# Fitting a helical minibinder to a DUF3227 protein

A phenylalanine at the end of a target helix was the landmark of this site, with an isoleucine beside it, several glycines nearby and arginines on the flanks. The target was a DUF3227 domain-containing protein from an unclassified Candidatus Bathyarchaeota, possibly just one domain of it, and the binder had 79 residues.

Target sequence: MFIQKSFEVGMVTQKMETFKKALIEAVDEGLLMLGENGRDVVYFRLKQSYALQKEDISGHPEIFVECLRSIFGSGAEVIERAVIKCLYSKLGIEFNAKKGFGFLEYLKEARKAFEEKAN

Starting binder: SEFMEELEKHLKRMRDELEEVRELVKNGSPELRKKALKEAKKFLRKRFKVFIIAAEEKGIDEDDIEEAEEMFEEFLEEN

Co-folded model of the target and the binder:
């Protein structure tokens, strides 16, 4: 019982860390359209104005979206879409544009699809 | 137009951010002030490019985009 529960916790933790790492990488790559300095400005704003470190974006994606909107206005959609497409690619999930889906809806879809993927 | 209204709001936010940068470095050396403003304007160009990419994807007319680009360059020269 203890060994089986320890393995189950280890698998869940590893899958969560894989998704988290994929999202961080996708955010890095999406923000690179701004150059390395521009990306770092966004991370600085996120930390200073929104109290969120890049490592914690997966737990509070709505705050990340709010930060992007405060900087880029409607242009945030360009960065959001780049991040989502990159995330889907890293997770091996097919991206299909859907009406009414923004960053948060796509992120929820990706998390669910990734959690449902077999070993 | 909604595009031009969004552009004006965007430029106003950018102007406010440049003034914030100036305030933050007002007691710095001339070299620090110049570098800080140069880096701030470099980031504003990246933000504007993202705004234009979004406008192109929405199908905003090319003449309006060209006007927006001219207004942004004028903004940078004035600020």
């Amino acid at each position: 019982m203890f060994i089986q529960k320890s393995f189950e916790v280890g698998m869940v933790t590893q899958k969560m860390e894989t998704f988290k790492k994929a999202l961080i990488e996708a955010v890095d790559e999406g923000l690179l359209m701004l150059g390395e300095n521009g990306r770092d400005v966004v991370y600085f704003r996120l930390k200073q104005s929104y109290a969120l470190q890049k490592e914690d974006i997966s737990g509070h994606p709505e705050i990340f979206v709010e930060c992007l909107r405060s900087i880029f206005g409607s242009g945030a959609e360009v960065i959001e879409r780049a991040v989502i497409k990159c995330l889907y690619s890293k997770l091996g999930i097919e991206f299909n544009a859907k009406k009414g889906f923004g960053f948060l809806e796509y992120l929820k879809e990706a998390r669910k699809a990734f959690e449902e993927k077999a070993n | 137009s909604e595009f031009m209204e969004e552009l004006e709001k965007h430029l106003k936010r950018m102007r406010d951010e440049l003034e914030e940068v100036r305030e933050l470095v007002k007691n710095g050396s001339p070299e620090l002030r110049k570098k800080a403003l140069k880096e701030a304007k470099k980031f504003l160009r990246k933000r504007f490019k993202v705004f234009i990419i979004a406008a192109e994807e929405k199908g905003i007319d090319e003449d309006d985009i060209e006007e927006a680009e001219e207004m942004f360059e004028e903004f940078l020269e004035e600020n």

All structures and binding effects described here were predicted by computer, not measured at the bench. Each mutant was compared with the baseline, meaning the best design up to that point.

## 1. E39S + F43I + K46Y

All three positions lay on binder helix 2. E39 grazed target N37, F43 rested against target G38, V41, I71 and F72, and K46 lay against target L34. The calculation disfavored the mutant, and it was dropped.

It could not be placed reliably on the target, so its contacts were unknown. A shorter, branched isoleucine may have covered the hydrophobic patch less well than the flat ring, though the other mutations could also have contributed.

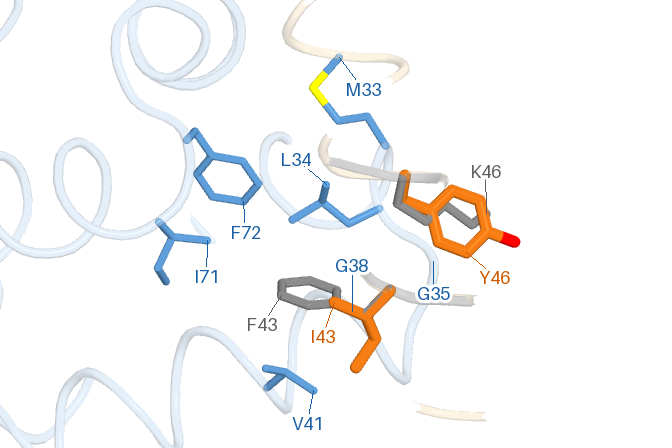
F43I and K46Y overlaid on the earlier pose near target L34, V41, I71 and F72, with old side chains gray, new ones orange and target residues blue. Only one of the repeated predictions is pictured each time, with dashes for its possible hydrogen bonds; the discussion ignores those that don't recur across predictions.

## 2. H10F + F43S + V50H

Target F72 was a shared partner of H10 on binder helix 1 and of F43 and V50 on helix 2. V50 also met target G75 and V78. This combination was disfavored, leaving the baseline unchanged.

No dependable complex emerged. Serine removes nearly all of a phenylalanine's nonpolar surface, a plausible cost opposite target V41 and I71, but its effect could not be separated from the others.

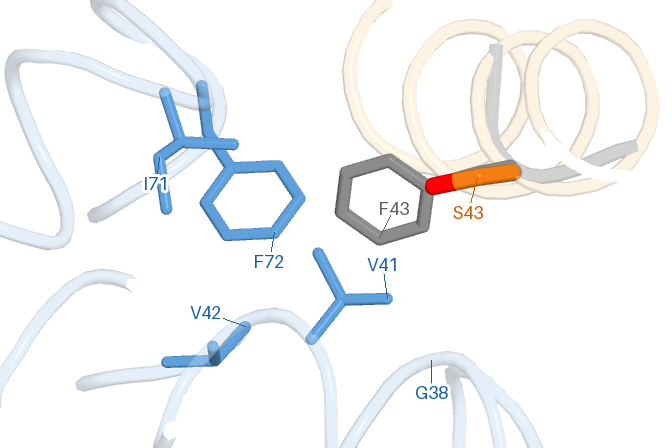
F43S superimposed on the earlier pose, with target G38, V41, I71 and F72.

## 3. R47H + V50R + E57V

Binder R47, on helix 2, hydrogen-bonded to the backbone of target I71 and leaned on I71 and F72. V50 touched target F72, G75 and V78, and E57 formed a salt bridge with target R81. The calculation favored the baseline over this mutant.

The new binding geometry was uncertain. Possible liabilities included histidine's shorter reach, a positive charge facing nonpolar surface, and the removal of an acidic partner for target R81.

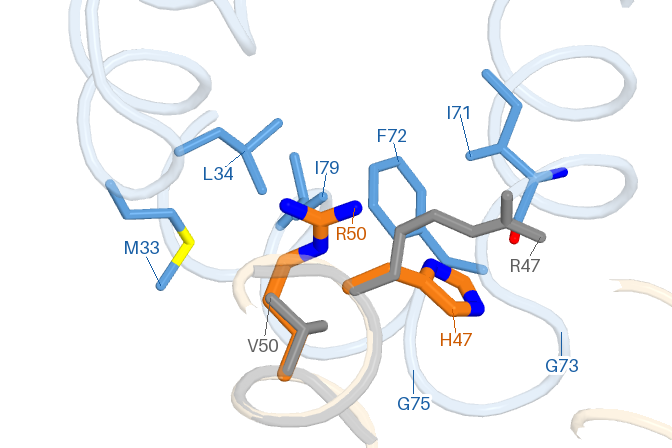
V50R and R47H laid over the earlier pose, near target M33, L34, I71, F72 and G75.

## 4. R47Q + K58Q

Binder R47, with its hydrogen bond to target I71, was changed together with K58, which only brushed target S74 and E77. The calculation showed no real preference, and the baseline was retained.

Here too the placement was unreliable. Glutamine can donate a hydrogen bond and might have replaced part of the arginine's role, but no contacts were available to support that idea.

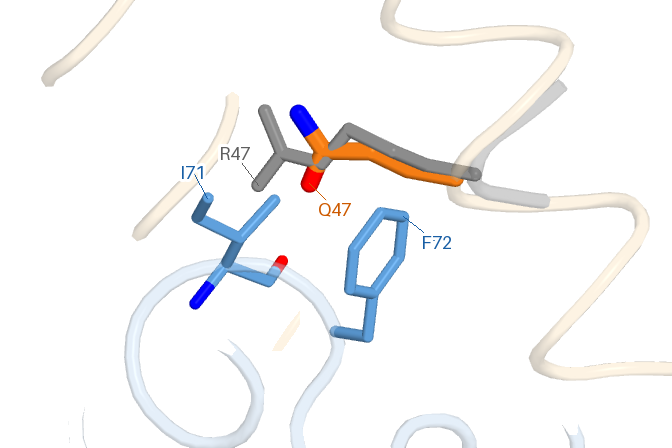
R47Q beside target I71 and F72.

## 5. K46I + I53L

On binder helix 2, K46 contacted target L34 and I53 contacted target V78. The pair of mutations was disfavored and set aside.

Without a trustworthy model of the complex, the cause stayed open. Lysine's flexible stem can make good nonpolar contact, and leucine branches differently from isoleucine, so either replacement may have fitted poorly despite being hydrophobic.

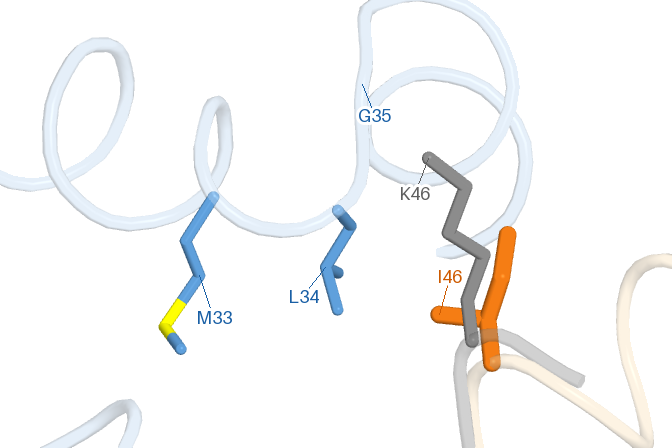
K46I next to target M33, L34 and G35.

## 6. E17K + E57I

Both binder glutamates made salt bridges, E17 from helix 1 to target R45 and E57 from helix 2 to target R81. Replacing them was disfavored by the calculation, so the starting design stood.

The mutant had no well-defined bound position. Electrostatics offered a reasonable explanation, since neither replacement could pair with arginine and lysine would bring a like charge toward target R45.

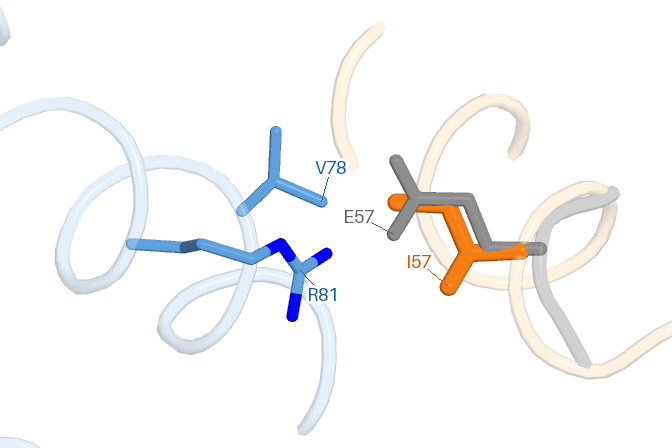
E57I overlaid on the earlier pose, with target V78 and R81.

## 7. E17D + L32A

Binder E17 paired with target R45, whereas L32 on helix 2 had no persistent target contact. The calculation favored this mutant, and both mutations entered the baseline.

D17 kept the salt bridge, and A32 stayed out of the interface. The shorter acid may have lost less freedom on pairing, or alanine may have altered the binder's own packing. The contacts alone did not explain the gain.

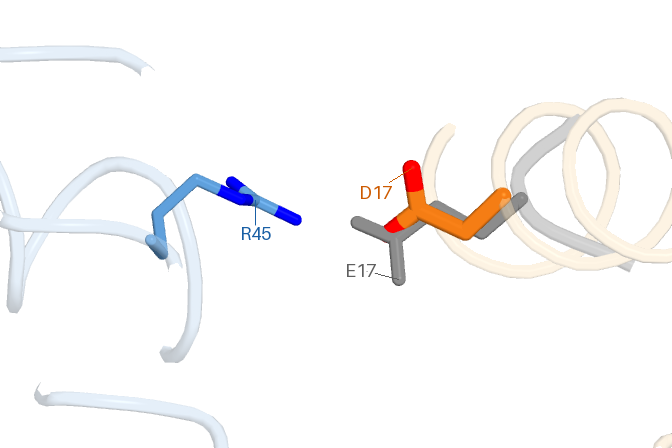
E17D with target R45.

## 8. E39F + V50Y

Binder E39 made only glancing contact with target N37, and in this baseline V50 sat against target F72 and G75. The mutant was strongly favored and became the baseline.

F39 now lay against target N37 and V41. Y50 no longer met F72 as valine had, but spread across target M33, L34, G75 and V78 and hydrogen-bonded to the backbone of M33. The rings probably buried more surface, with glycine's lack of a side chain leaving room for tyrosine. How they shared the credit was unresolved.

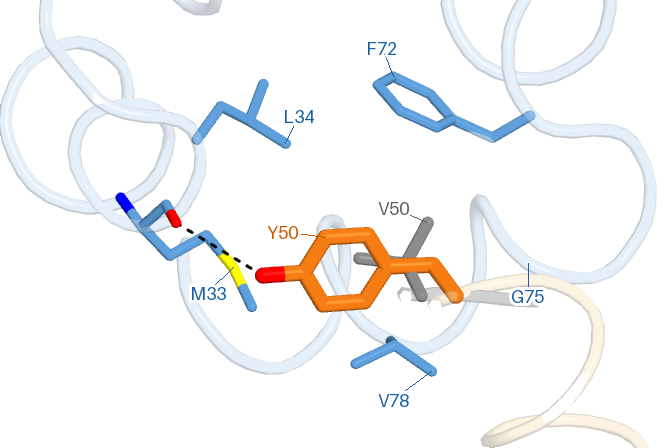
V50Y among target M33, L34, F72, G75 and V78.

## 9. R47M + K58L

Binder R47 still bonded to the backbone of target I71 and touched I71 and F72, although it sat near the like charge of target R45. K58 now formed a salt bridge with target E77. The calculation strongly disfavored the mutations, and neither was kept.

No reliable arrangement was found. Methionine retains a long nonpolar chain but cannot donate arginine's hydrogen bond, which may have mattered more than relief from repulsion. Leucine at position 58 could also have been responsible.

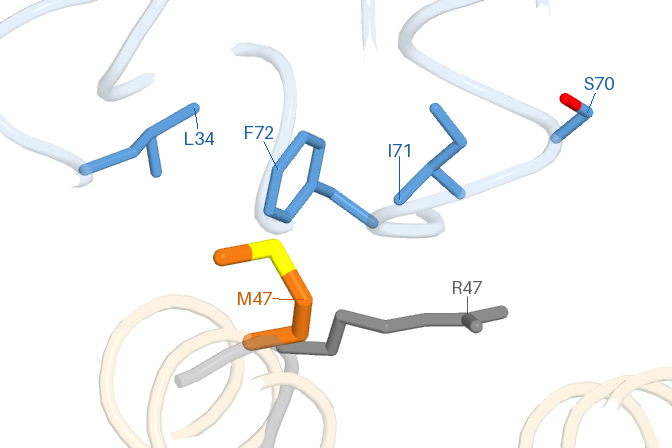
R47M superimposed on the earlier pose, with target L34, S70, I71 and F72.

## 10. H10L + R22K + A40G

Of these binder residues, only H10 consistently touched the target, at F72. R22 lay on helix 1 and A40 on helix 2. This set was favored, and all three mutations were carried forward.

L10 kept the contact with target F72, while K22 and G40 made no lasting contacts. Leucine plausibly suited the aromatic ring better than the more polar histidine, though indirect effects of the other mutations could not be excluded.

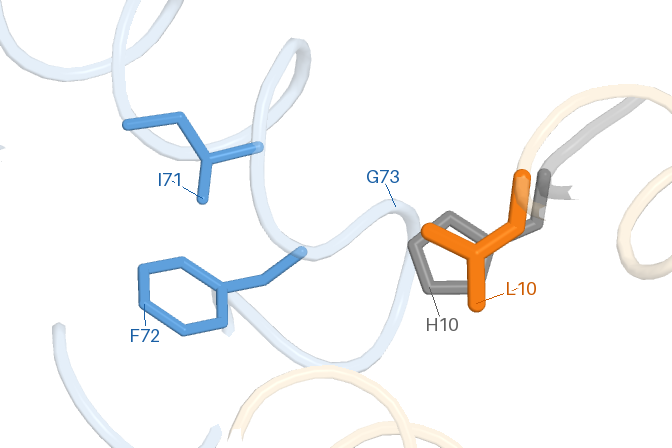
H10L near target I71, F72 and G73.

## 11. D17E + F39V + F51E

Binder D17 paired with target R45, F39 covered target N37 and V41, and F51 on helix 2 skimmed target F72, S74 and G75. The result was heavily disfavored, and the baseline held.

The complex was too uncertain to read. Glutamate at position 17 had made the salt bridge before, so the likelier costs were the lost ring at 39 or a new charge at 51, close to target F72.

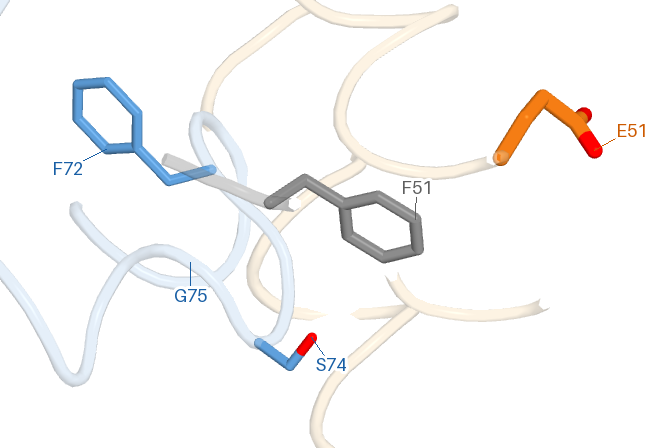
F51E laid over the earlier pose, beside target F72, S74 and G75.

## 12. F39L + Y50V

Binder F39 contacted target N37 and V41, while Y50 spanned target M33, L34, G75 and V78 and bonded to the M33 backbone. The calculation disfavored this mutant by a wide margin, so both rings stayed.

L39 made no stable target contact. V50 touched target F72, G75 and V78 but no longer reached M33 or L34. Elsewhere, binder L10 lost target F72 and binder R47 was no longer near target R45, suggesting that the binder had shifted. Hydrophobicity alone seemed insufficient at this pair of positions, where reach and the tyrosine hydroxyl probably counted too.

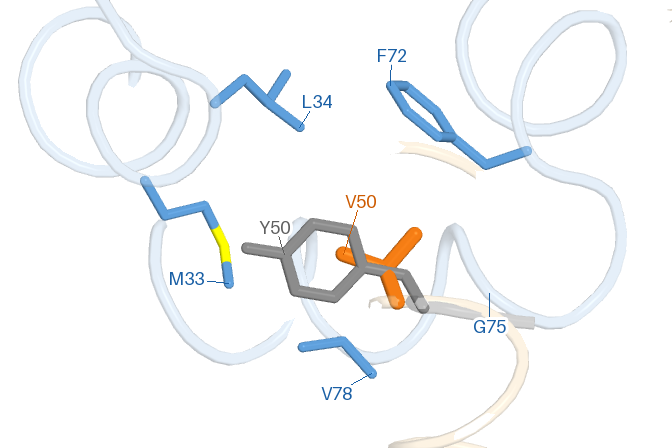
Y50V with target M33, L34, F72, G75 and V78.

## 13. R47K + A54L + E57D

Along binder helix 2, R47 engaged target I71 and F72, A54 lightly touched target S74, G75 and V78, and E57 paired with target R81. The mutant was strongly disfavored and discarded.

Its placement could not be trusted. Because every charge was preserved, shape was the likelier problem: lysine lacks arginine's flat hydrogen-bonding head, aspartate is shorter than glutamate, and leucine may have been crowded where alanine fitted.

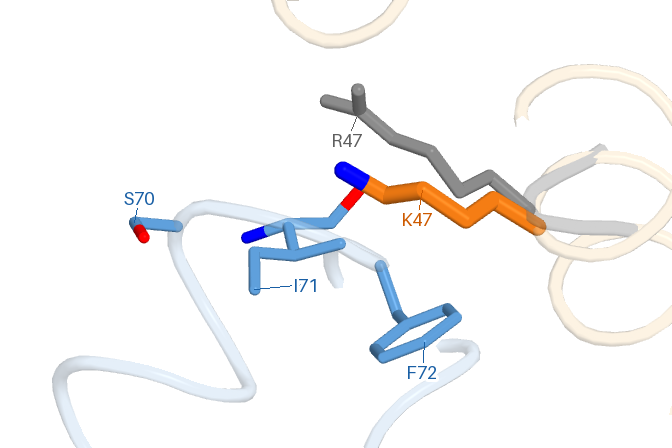
R47K overlaid on the earlier pose, near target S70, I71 and F72.

## 14. R13M + K42D + K58R

R13, on binder helix 1, touched target S70 and hydrogen-bonded to its backbone. On helix 2, K42 had no regular target partner, and K58 paired with target E77. The calculation favored the mutant, making it the new baseline.

M13 stayed against target S70 without the hydrogen bond, D42 made no lasting contact, and R58 merely grazed target S74, with the salt bridge gone. Binder F43 also lost target F72. These losses did not explain the improvement. One possibility was that less positive charge on the binder suited a site bordered by arginines.

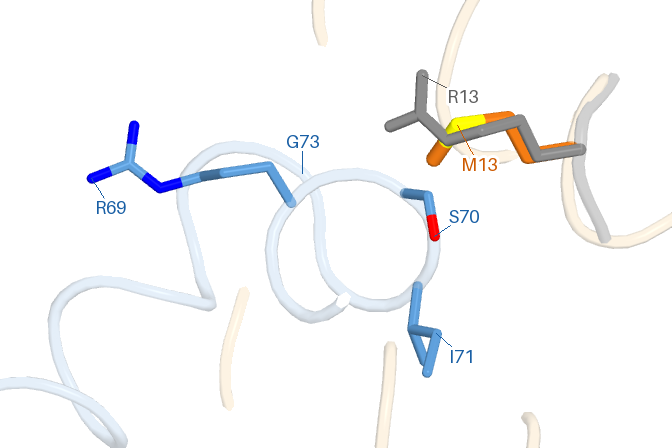
R13M alongside target R69, S70, I71 and G73.

## 15. E2A + E8R + K34R

Binder E2 and E8 on helix 1, and K34 on helix 2, had no sustained contact with the target. The mutant was neither favored nor disfavored, and the baseline remained.

The replacements also stayed clear of the target, which probably accounted for the tolerance. The added positive charge had little effect, so any charge preference was more likely local than a matter of the binder's total.

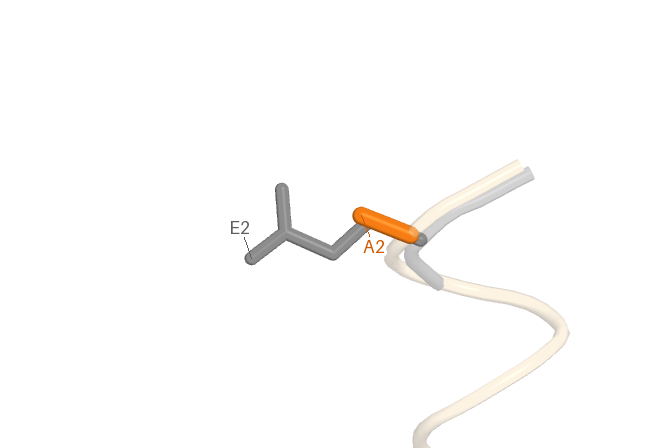
E2A, with no target residue near enough to be shown.

## 16. R58K + G59E

Binder R58, at the end of helix 2, brushed target S74, while G59 in the following loop had no consistent target contact. The calculation strongly disfavored the pair, and it was not adopted.

K58 regained the salt bridge with target E77 and E59 remained outside the interface, so the contacts did not account for the loss. Glycine can adopt backbone angles that strain other residues, and it may have been needed for the turn out of the helix, but G59E was never tested alone.

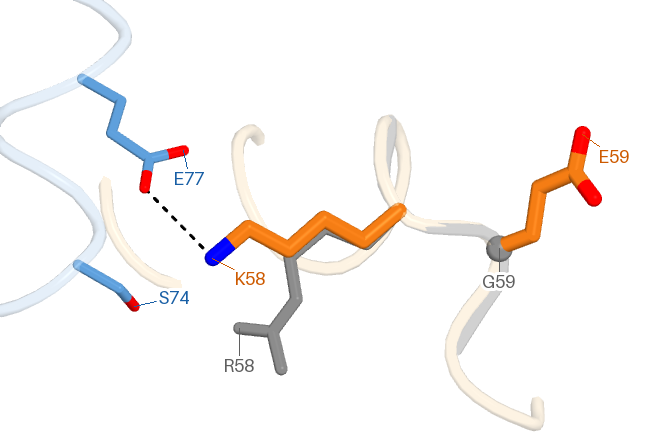
R58K + G59E near target S74 and E77.

## The final design and what the target wanted

The best design was mutant 14, which the calculation strongly favored over the start and which had a confidently predicted interface. It carried H10L + R13M + E17D + R22K + L32A + E39F + A40G + K42D + V50Y + K58R.

Final binder: SEFMEELEKLLKMMRDDLEEVKELVKNGSPEARKKALKFGKDFLRKRFKYFIIAAEERGIDEDDIEEAEEMFEEFLEEN

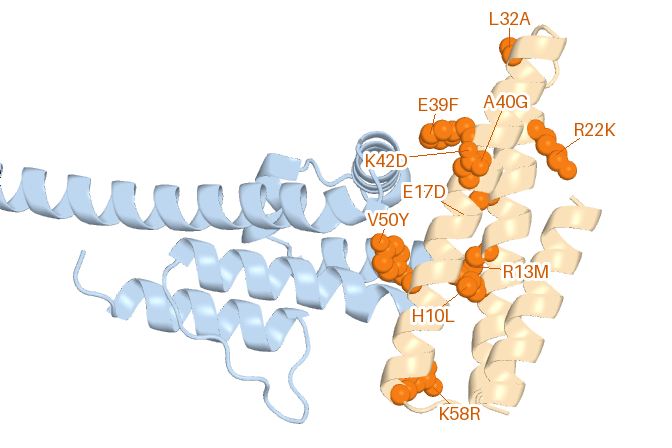
The whole final complex, with the target pale blue, the binder pale orange and side chains that differ from the start as orange spheres.

The predictions favored an aromatic face on binder helix 2: F39 against target N37 and V41, F43 over target G38, V41 and I71, and Y50 across target M33, L34 and V78. Binder I53 added a branched hydrophobic contact to V78. Long side chains able to donate hydrogen bonds complemented this face, with binder K46, R47 and Y50 reaching the target backbone at L34, I71 and M33, respectively.

On helix 1, the preferred design placed nonpolar L10 against target F72 and M13 against target S70. Acidic D17 paired with target R45, and E6 hydrogen-bonded to target S74. Salt bridges to target E77 and R81 were not part of the final interface.

The predictions argued against shrinking the aromatic residues, putting charges at binder positions 50 or 51, reversing the charge at 17, or replacing the loop glycine at 59. No mutant that replaced binder R47 was favored, even with its charge preserved. Since every mutation came with others, these cautions were inferences, and the best-supported preference was for F39 and Y50 together, strongly favored when introduced and strongly disfavored when replaced by smaller side chains.